# A helical minibinder against a MarR family regulator

The target, a DNA-binding MarR family transcriptional regulator from Bacillota: MDPKTDNQNEYELFHMVAEINEITYSMNARLMKERQSLFNEDLTSKQTIIMDLVKKESQLSISQLAEAMNVTSSAVSQIVSKLEKEKYLLRAINPDNRREIIVQLDEKGHHYYAKEEEINREIVNRFYSRMKMEDMIQLRDILQKLNLIVEEELSR

The starting binder, 64 residues long: MKMTVKEAKEELDEAKEHFILKYKVYKRGGSPSSEDDDNGAFSLNFAYARVQLALSQYLKAKAQ

Predicted complex (target, then binder):
Amino acid sequence: MDPKTDNQNEYELFHMVAEINEITYSMNARLMKERQSLFNEDLTSKQTIIMDLVKKESQLSISQLAEAMNVTSSAVSQIVSKLEKEKYLLRAINPDNRREIIVQLDEKGHHYYAKEEEINREIVNRFYSRMKMEDMIQLRDILQKLNLIVEEELSR
Amino acid sequence: MKMTVKEAKEELDEAKEHFILKYKVYKRGGSPSSEDDDNGAFSLNFAYARVQLALSQYLKAKAQ
Repeated sequence: MDPKTDNQNEYELFHMVAEINEITYSMNARLMKERQSLFNEDLTSKQTIIMDLVKKESQLSISQLAEAMNVTSSAVSQIVSKLEKEKYLLRAINPDNRREIIVQLDEKGHHYYAKEEEINREIVNRFYSRMKMEDMIQLRDILQKLNLIVEEELSR
Repeated sequence: MKMTVKEAKEELDEAKEHFILKYKVYKRGGSPSSEDDDNGAFSLNFAYARVQLALSQYLKAKAQ
């Protein structure tokens, strides 16, 4: 094997990896700007995180939320009270422990996540659907293969 | 539209905090379905992209 050919291949590979990284970064930034234009909810970051936790766990107590967020129960209670007033969350008695108050999604909370899902599907339908499914499958399989190589090399 | 350095810094700080908390939620177990996992992956990726955009806006504002 020609040493010059090996050096040229290494340079070309380095550049290609850099180009893939730039394309991915640029694409994600453009898609984020489009998402912002479509999903214009007026919630703070802590409000969305409390809702995310409740959505993921289906129900959580104030103390569980405080632990997950590493803040005081008083701070969580204040945020939950505002979200409850606006119908994003509700307080209920835990059906499995009547001494415990839990937080669950209310009507606007469910609508928030239904809207988020709708927007995610719209992004897929506008942009990713322009790709052939076979190309999308190949892209996924290539990325999984590269990830496995990284895992194996780091295990040695 | 021009963003002040202060406004850009506030957005960058907010985006960073939001991403960290989103990541913690995403890594937490107990997802009710694979579709919820998929939407979580979308949400996390967009939270990361928000940090990238906020940093770019902050650096642009500082350069003026």

The site is helical. The binder's first helix lies along the target's Ser45, Ile49, Asp52 and Leu53, and the following loop reaches target Lys56 and Glu57. Its second helix crosses the target's Tyr25 to Arg35 and Glu117 to Val124.

All structures and binding effects here are computed predictions, and none is measured. Each round makes substitutions in the best binder so far, the incumbent, and is compared with it.

## The two helices and the amino terminus

Round 1 puts phenylalanine in place of both Tyr26 and Glu35, and valine in place of Ala49. With these, the binder is predicted to match the incumbent, which stays. Binder Phe35 rests on target Arg121, giving up a salt bridge there but removing a like charge near target Glu117. Binder Phe26 loses a backbone hydrogen bond to target Lys56, while binder Val49 keeps alanine's partners, target Asn28 and Met32. Gains and losses may cancel.

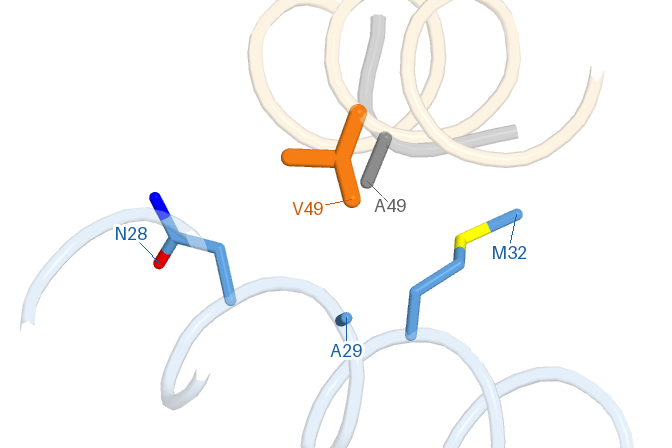
Valine in place of Ala49 near target Asn28, Ala29 and Met32, with the old side chain gray, the new orange and target residues blue. In every panel, a dashed line is a polar contact in that particular model; the description keeps to bonds found in a majority of the models.

Round 2 has arginine in place of Ser56, and predicted binding is enhanced. The serine makes no lasting contact, whereas arginine forms a salt bridge with target Glu22 and lies against target Tyr25. Its length and positive charge probably suit this pairing of acid and aromatic ring. The variant becomes the incumbent.

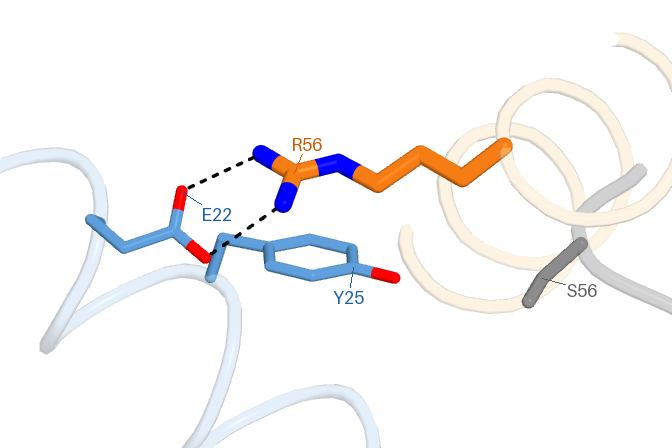
Arginine in place of Ser56, beside target Glu22 and Tyr25.

In round 3, the forecast for leucine in place of Met3 is no real change. Neither side chain engages the target from this terminal loop, and the methionine stays.

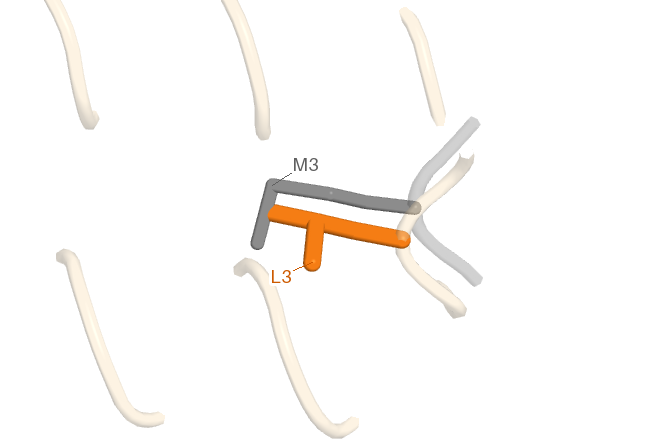
Leucine in place of Met3, with no target residue close enough to draw.

In round 4, the variant with phenylalanine in place of Tyr26 performs on par with the incumbent in the prediction. The backbone hydrogen bond to target Lys56 survives, suggesting that the tyrosine hydroxyl contributes little. The substitution is not adopted.

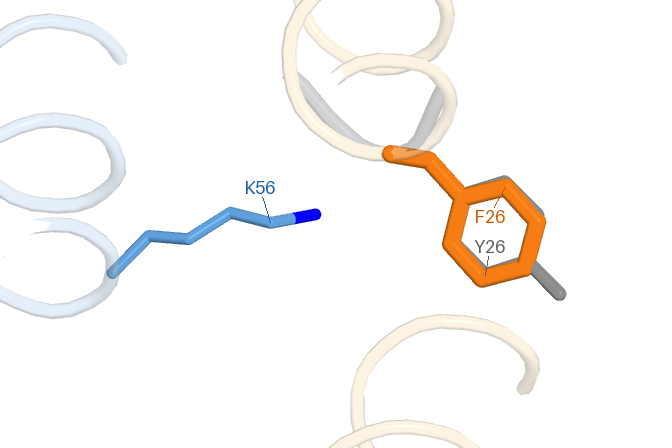
Phenylalanine in place of Tyr26, beside target Lys56.

For phenylalanine in place of His18, in round 5, the model expects binding to hold. Histidine touches and hydrogen-bonds to target Ser45; phenylalanine cannot make that bond but spreads across target Ser45, Thr48 and Ile49. Broader packing seems to offset the loss, and the incumbent stands.

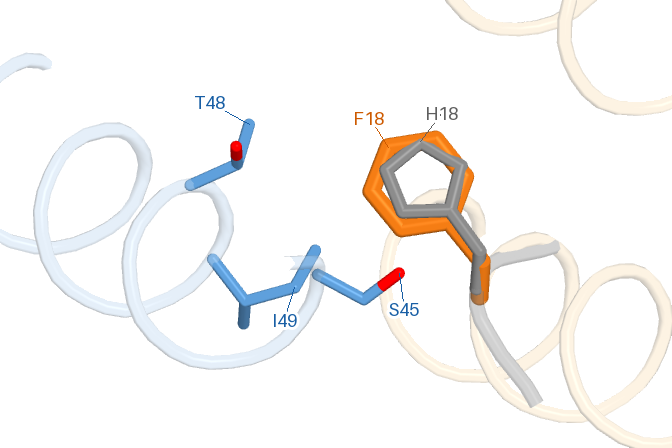
Phenylalanine in place of His18, beside target Ser45, Thr48 and Ile49.

With aspartate in place of Arg56, in round 6, the binder is predicted to underperform the incumbent. A hydrogen bond to target Tyr25 replaces both the packing on that ring and the salt bridge to target Glu22. A short acid is probably a poor partner for an acidic neighbor, and arginine stays.

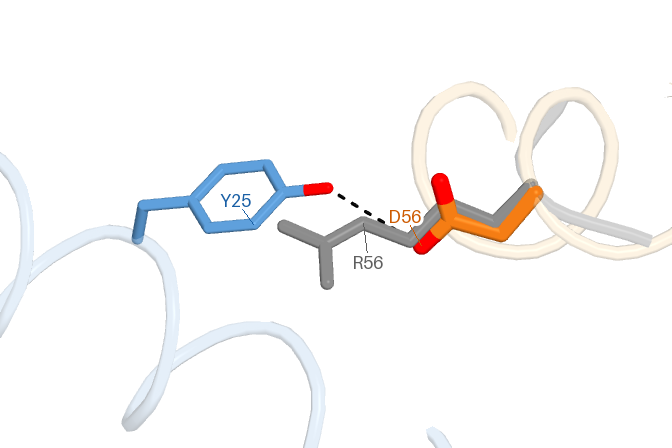
Aspartate in place of Arg56 near target Tyr25, with the old binder laid onto the new pose.

## The patches around target Met32 and Ser45

Round 7 combines aspartate in place of Glu14, phenylalanine in place of Glu35 and valine in place of Leu53, and computed binding improves. Binder Asp14 keeps the hydrogen bond to target Ser45. Binder Phe35 has no stable contact here, so both the salt bridge to target Arg121 and the like charge near target Glu117 disappear. The compact binder Val53 sits against target Tyr25, Ala29 and Met32, where leucine meets Met32 and Lys33.

Elsewhere, binder His18 shifts its hydrogen bond to target Thr48, and binder Ser43 gains one to target Glu116. No single substitution can be credited, and all three carry forward.

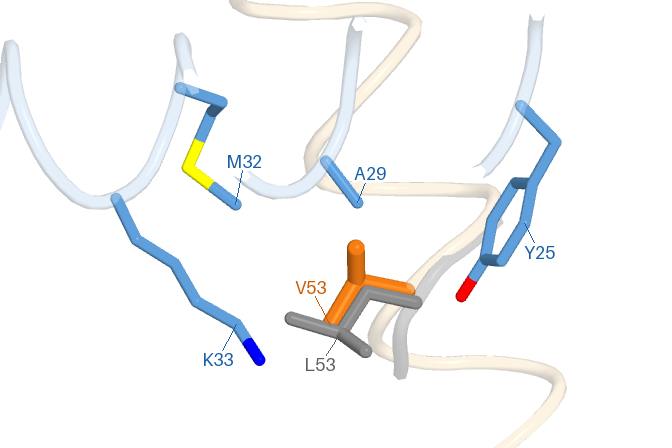
Valine in place of Leu53, beside target Tyr25, Ala29, Met32 and Lys33.

Round 8 brings glutamate in place of Asp14, threonine in place of Val25 and histidine in place of Phe46. The likely result is far worse binding, and none is kept. Binder Glu14 still bonds to target Ser45. Binder Thr25 leaves target Asp52, and neighboring binder Arg28 loses its salt bridge to target Glu57. Binder His46 hydrogen-bonds to target Arg35 but gives up target Leu31 and Ile123. Making two hydrophobic contact residues polar is a plausible cause, though their effects cannot be separated.

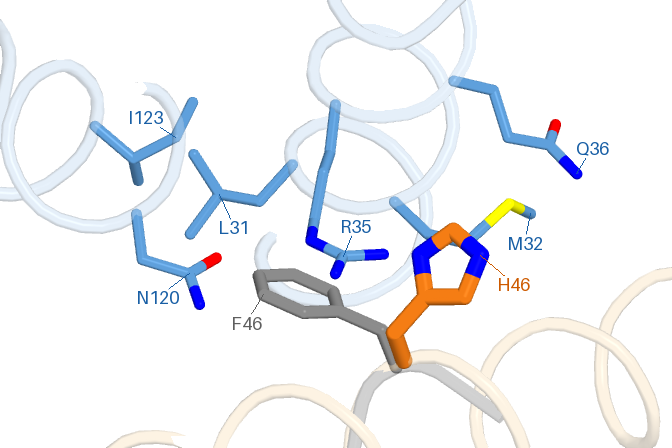
Histidine in place of Phe46, beside target Leu31, Met32, Arg35 and Ile123.

In round 9, the variant with tryptophan in place of Arg56 fares worse than the incumbent in the prediction and is dropped. The indole only grazes target Tyr25 and cannot form a salt bridge with target Glu22. Bulk evidently does not replace arginine's charge and flexible reach.

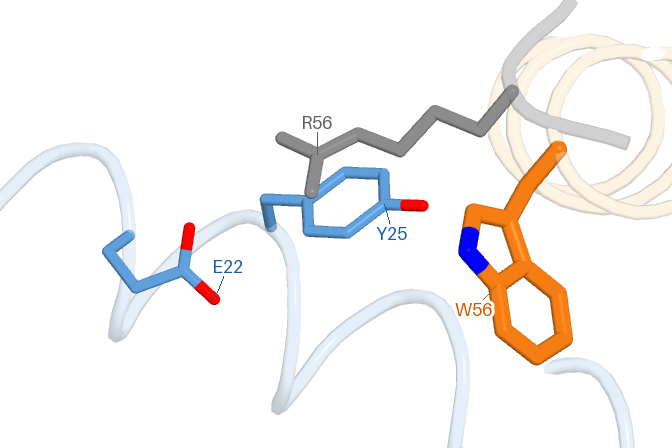
Tryptophan in place of Arg56, beside target Glu22 and Tyr25.

For histidine in place of Asp14, in round 10, binding is expected to fall. The hydrogen bond to target Ser45 vanishes with nothing in its place, and binder His18 loses its bond to target Thr48. A carboxylate seems better placed to accept the serine's hydrogen bond, and aspartate stays.

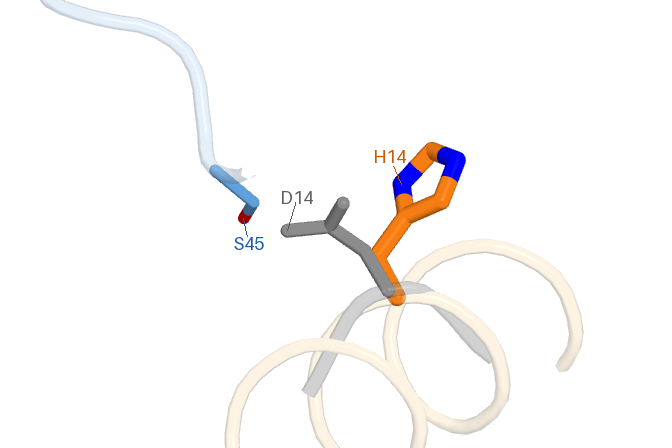
Histidine in place of Asp14, near target Ser45.

With valine in place of Ala49, alone in round 11, the binder is predicted to outperform the incumbent and succeeds it. The partners remain target Asn28 and Met32, but the larger side chain may fill the space between them better. Binder Phe42 also gains target Ile123, and binder Ser43 bonds to target Asn120. The same substitution brings no net gain in round 1, so its companions or the surrounding sequence may matter.

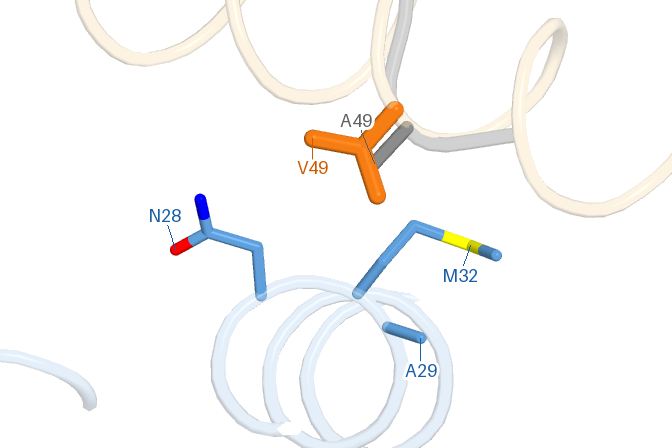
Valine in place of Ala49, beside target Asn28, Ala29 and Met32.

Round 12 has glutamine in place of Arg50; predicted binding is diminished, and arginine stays. Arginine only brushes target Met32 and Ser45, whereas glutamine settles against Met32, so the local contacts do not explain the decline. Binder Asp14 does lose its hydrogen bond to target Ser45, which may contribute.

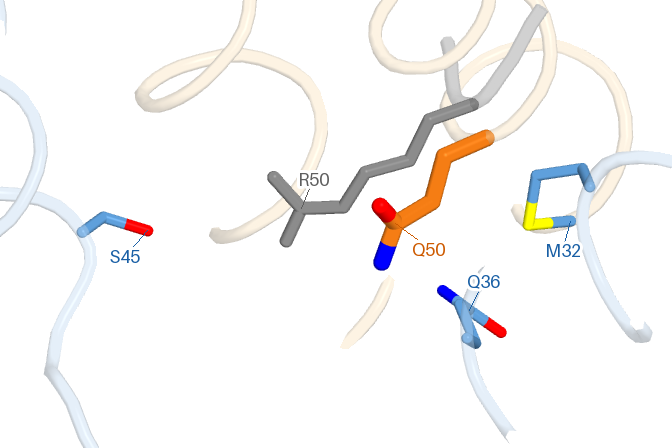
Glutamine in place of Arg50, near target Met32, Gln36 and Ser45.

## The aromatic contacts and the connecting loop

Round 13 returns to phenylalanine in place of His18, and the forecast is unchanged binding. Histidine by now lies against target Ser45 and Ile49 and hydrogen-bonds to target Thr48. Phenylalanine covers the same residues without the bond. Either ring seems to serve, and histidine is retained.

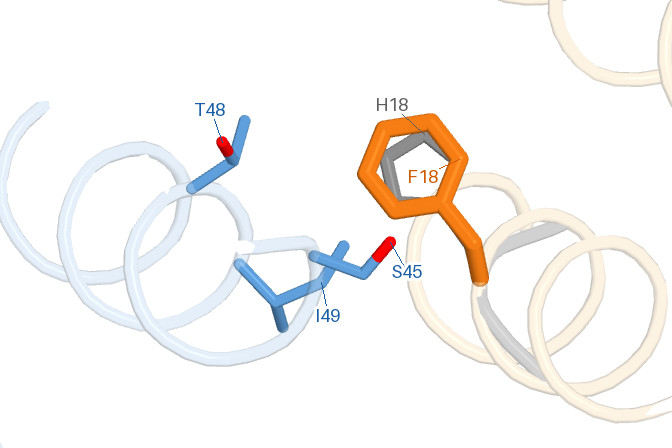
Phenylalanine in place of His18, near target Ser45, Thr48 and Ile49.

In round 14, a variant with phenylalanine in place of His18, histidine in place of Asn45 and leucine in place of Lys62 is computed to perform level with the incumbent. Binder Phe18 packs as before, binder His45 just skims target Asn28, and binder position 62 stays off the interface. Little is added, and the incumbent remains.

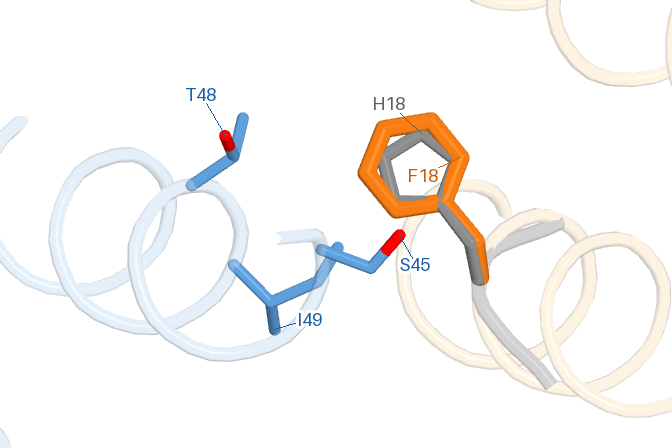
Phenylalanine in place of His18, with target Ser45, Thr48 and Ile49.

Round 15 puts valine in place of His18, proline in place of Gly29 and tyrosine in place of Phe35, and the model expects binding to drop. Binder Val18 reaches only target Ser45. Binder Tyr35 loses the packing that phenylalanine has by now established on target Glu117 and Arg121. Binder Pro29, like glycine, makes no lasting contact, but it may reshape the loop, since binder Arg28 stops resting on target Leu53, Lys56 and Glu57. Any of these could contribute, and none is kept.

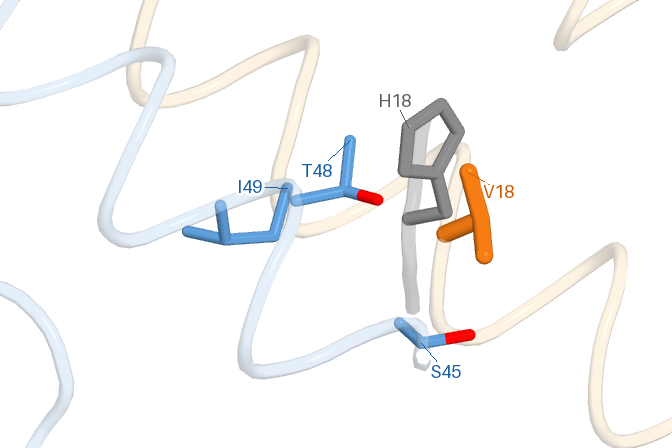
Valine in place of His18, near target Ser45, Thr48 and Ile49.

With leucine in place of Phe46, in round 16, the binder is predicted to trail the incumbent. Leucine keeps target Met32 and Arg35 but misses target Leu31, and binder Phe42 loses target Ile123 and Val124. Histidine also misses Leu31 in round 8, suggesting that this patch needs a side chain both large and nonpolar. Phenylalanine stays.

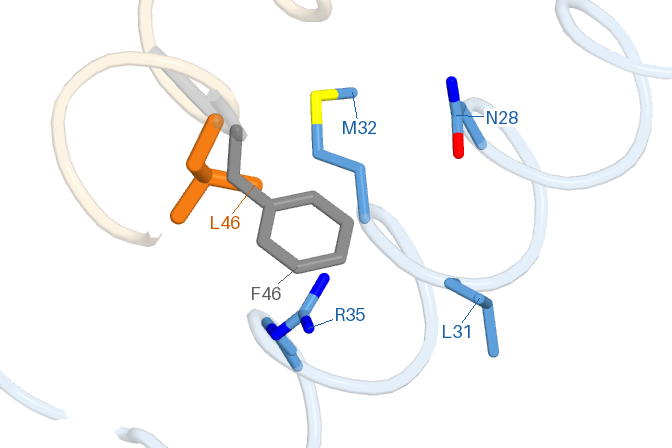
Leucine in place of Phe46, beside target Asn28, Leu31, Met32 and Arg35.

## The edges of the interface

Round 17 again has phenylalanine in place of Tyr26, and modelled binding is preserved. Either ring makes only glancing contact with target Lys56, so the hydroxyl again appears dispensable. The incumbent is unchanged.

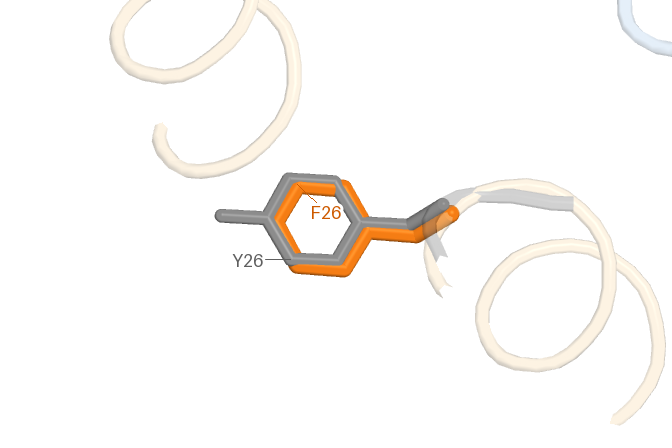
Phenylalanine in place of Tyr26, with no target residue close enough to draw.

In round 18, the forecast for proline in place of Arg56 is far worse binding, and it is discarded. The salt bridge to target Glu22 goes, and contact with target Tyr25 dwindles. Proline also lacks the backbone hydrogen that a helix needs, and the resulting distortion may explain why it costs more than aspartate or tryptophan.

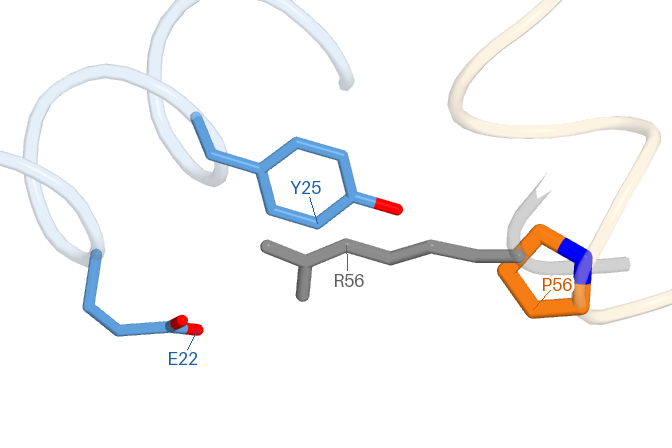
Proline in place of Arg56, near target Glu22 and Tyr25.

In round 19, the variant with tyrosine in place of Asp14 falls below the incumbent in the prediction and is not kept. Tyrosine trades the hydrogen bond to target Ser45 for one to the backbone of target Leu43, and lies on target Thr44 and Ser45. Binder His18 meanwhile loses its packing on target Ser45 and Ile49. As with histidine, a ring here seems to unsettle its neighbor.

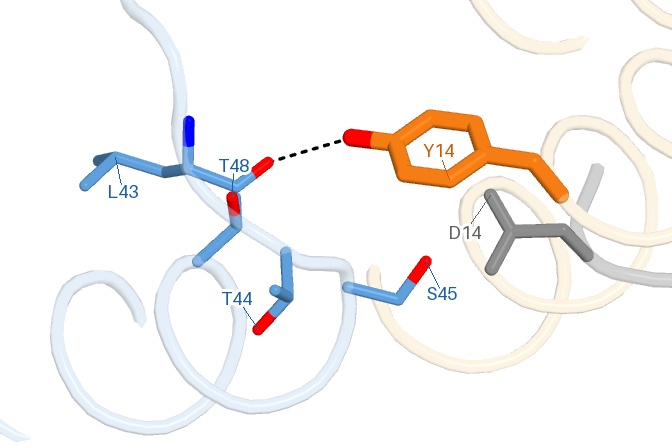
Tyrosine in place of Asp14, beside target Leu43, Thr44, Ser45 and Thr48.

## The whole interface

The best design is the incumbent from round 11: MKMTVKEAKEELDDAKEHFILKYKVYKRGGSPSSFDDDNGAFSLNFAYVRVQVALRQYLKAKAQ

It carries the binder substitutions Asp14, Phe35, Val49, Val53 and Arg56. It is predicted to bind far better than the starting design, with a confidently modelled interface.

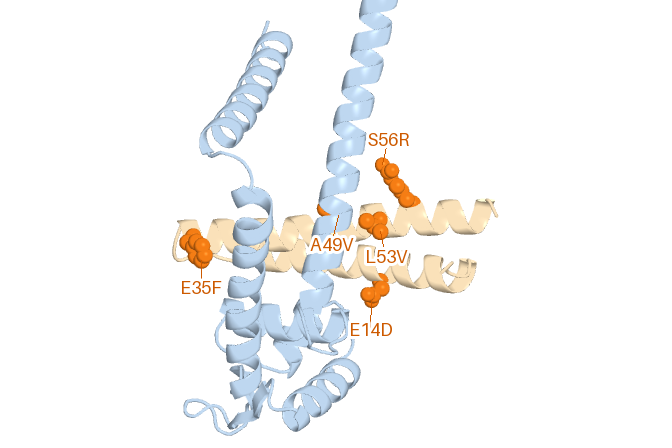
The final complex, with the target pale blue, the binder pale orange and side chains that differ from the start as orange spheres.

On the binder's second helix, the predictions favor a nonpolar face: phenylalanine at 46 over target Leu31, Met32 and Arg35, and valine at 49 against target Asn28 and Met32. Binder Val53 and Phe35 fit this face, though neither is tested alone. Position 56 calls for arginine, reaching target Glu22 and Tyr25, and position 50 prefers arginine to glutamine.

On the first helix, they favor a carboxylate at 14 for target Ser45 and accept either histidine or phenylalanine at 18. Binder Leu21, Lys22, Val25, Arg28, Asn39, Phe42, Ser43 and Gln52 complete the interface, although their individual importance is untested.

The predictions argue against rings at binder position 14, a smaller side chain at 46, polar replacements at 25 and 46 together, and acid, aromatic bulk or especially proline at 56.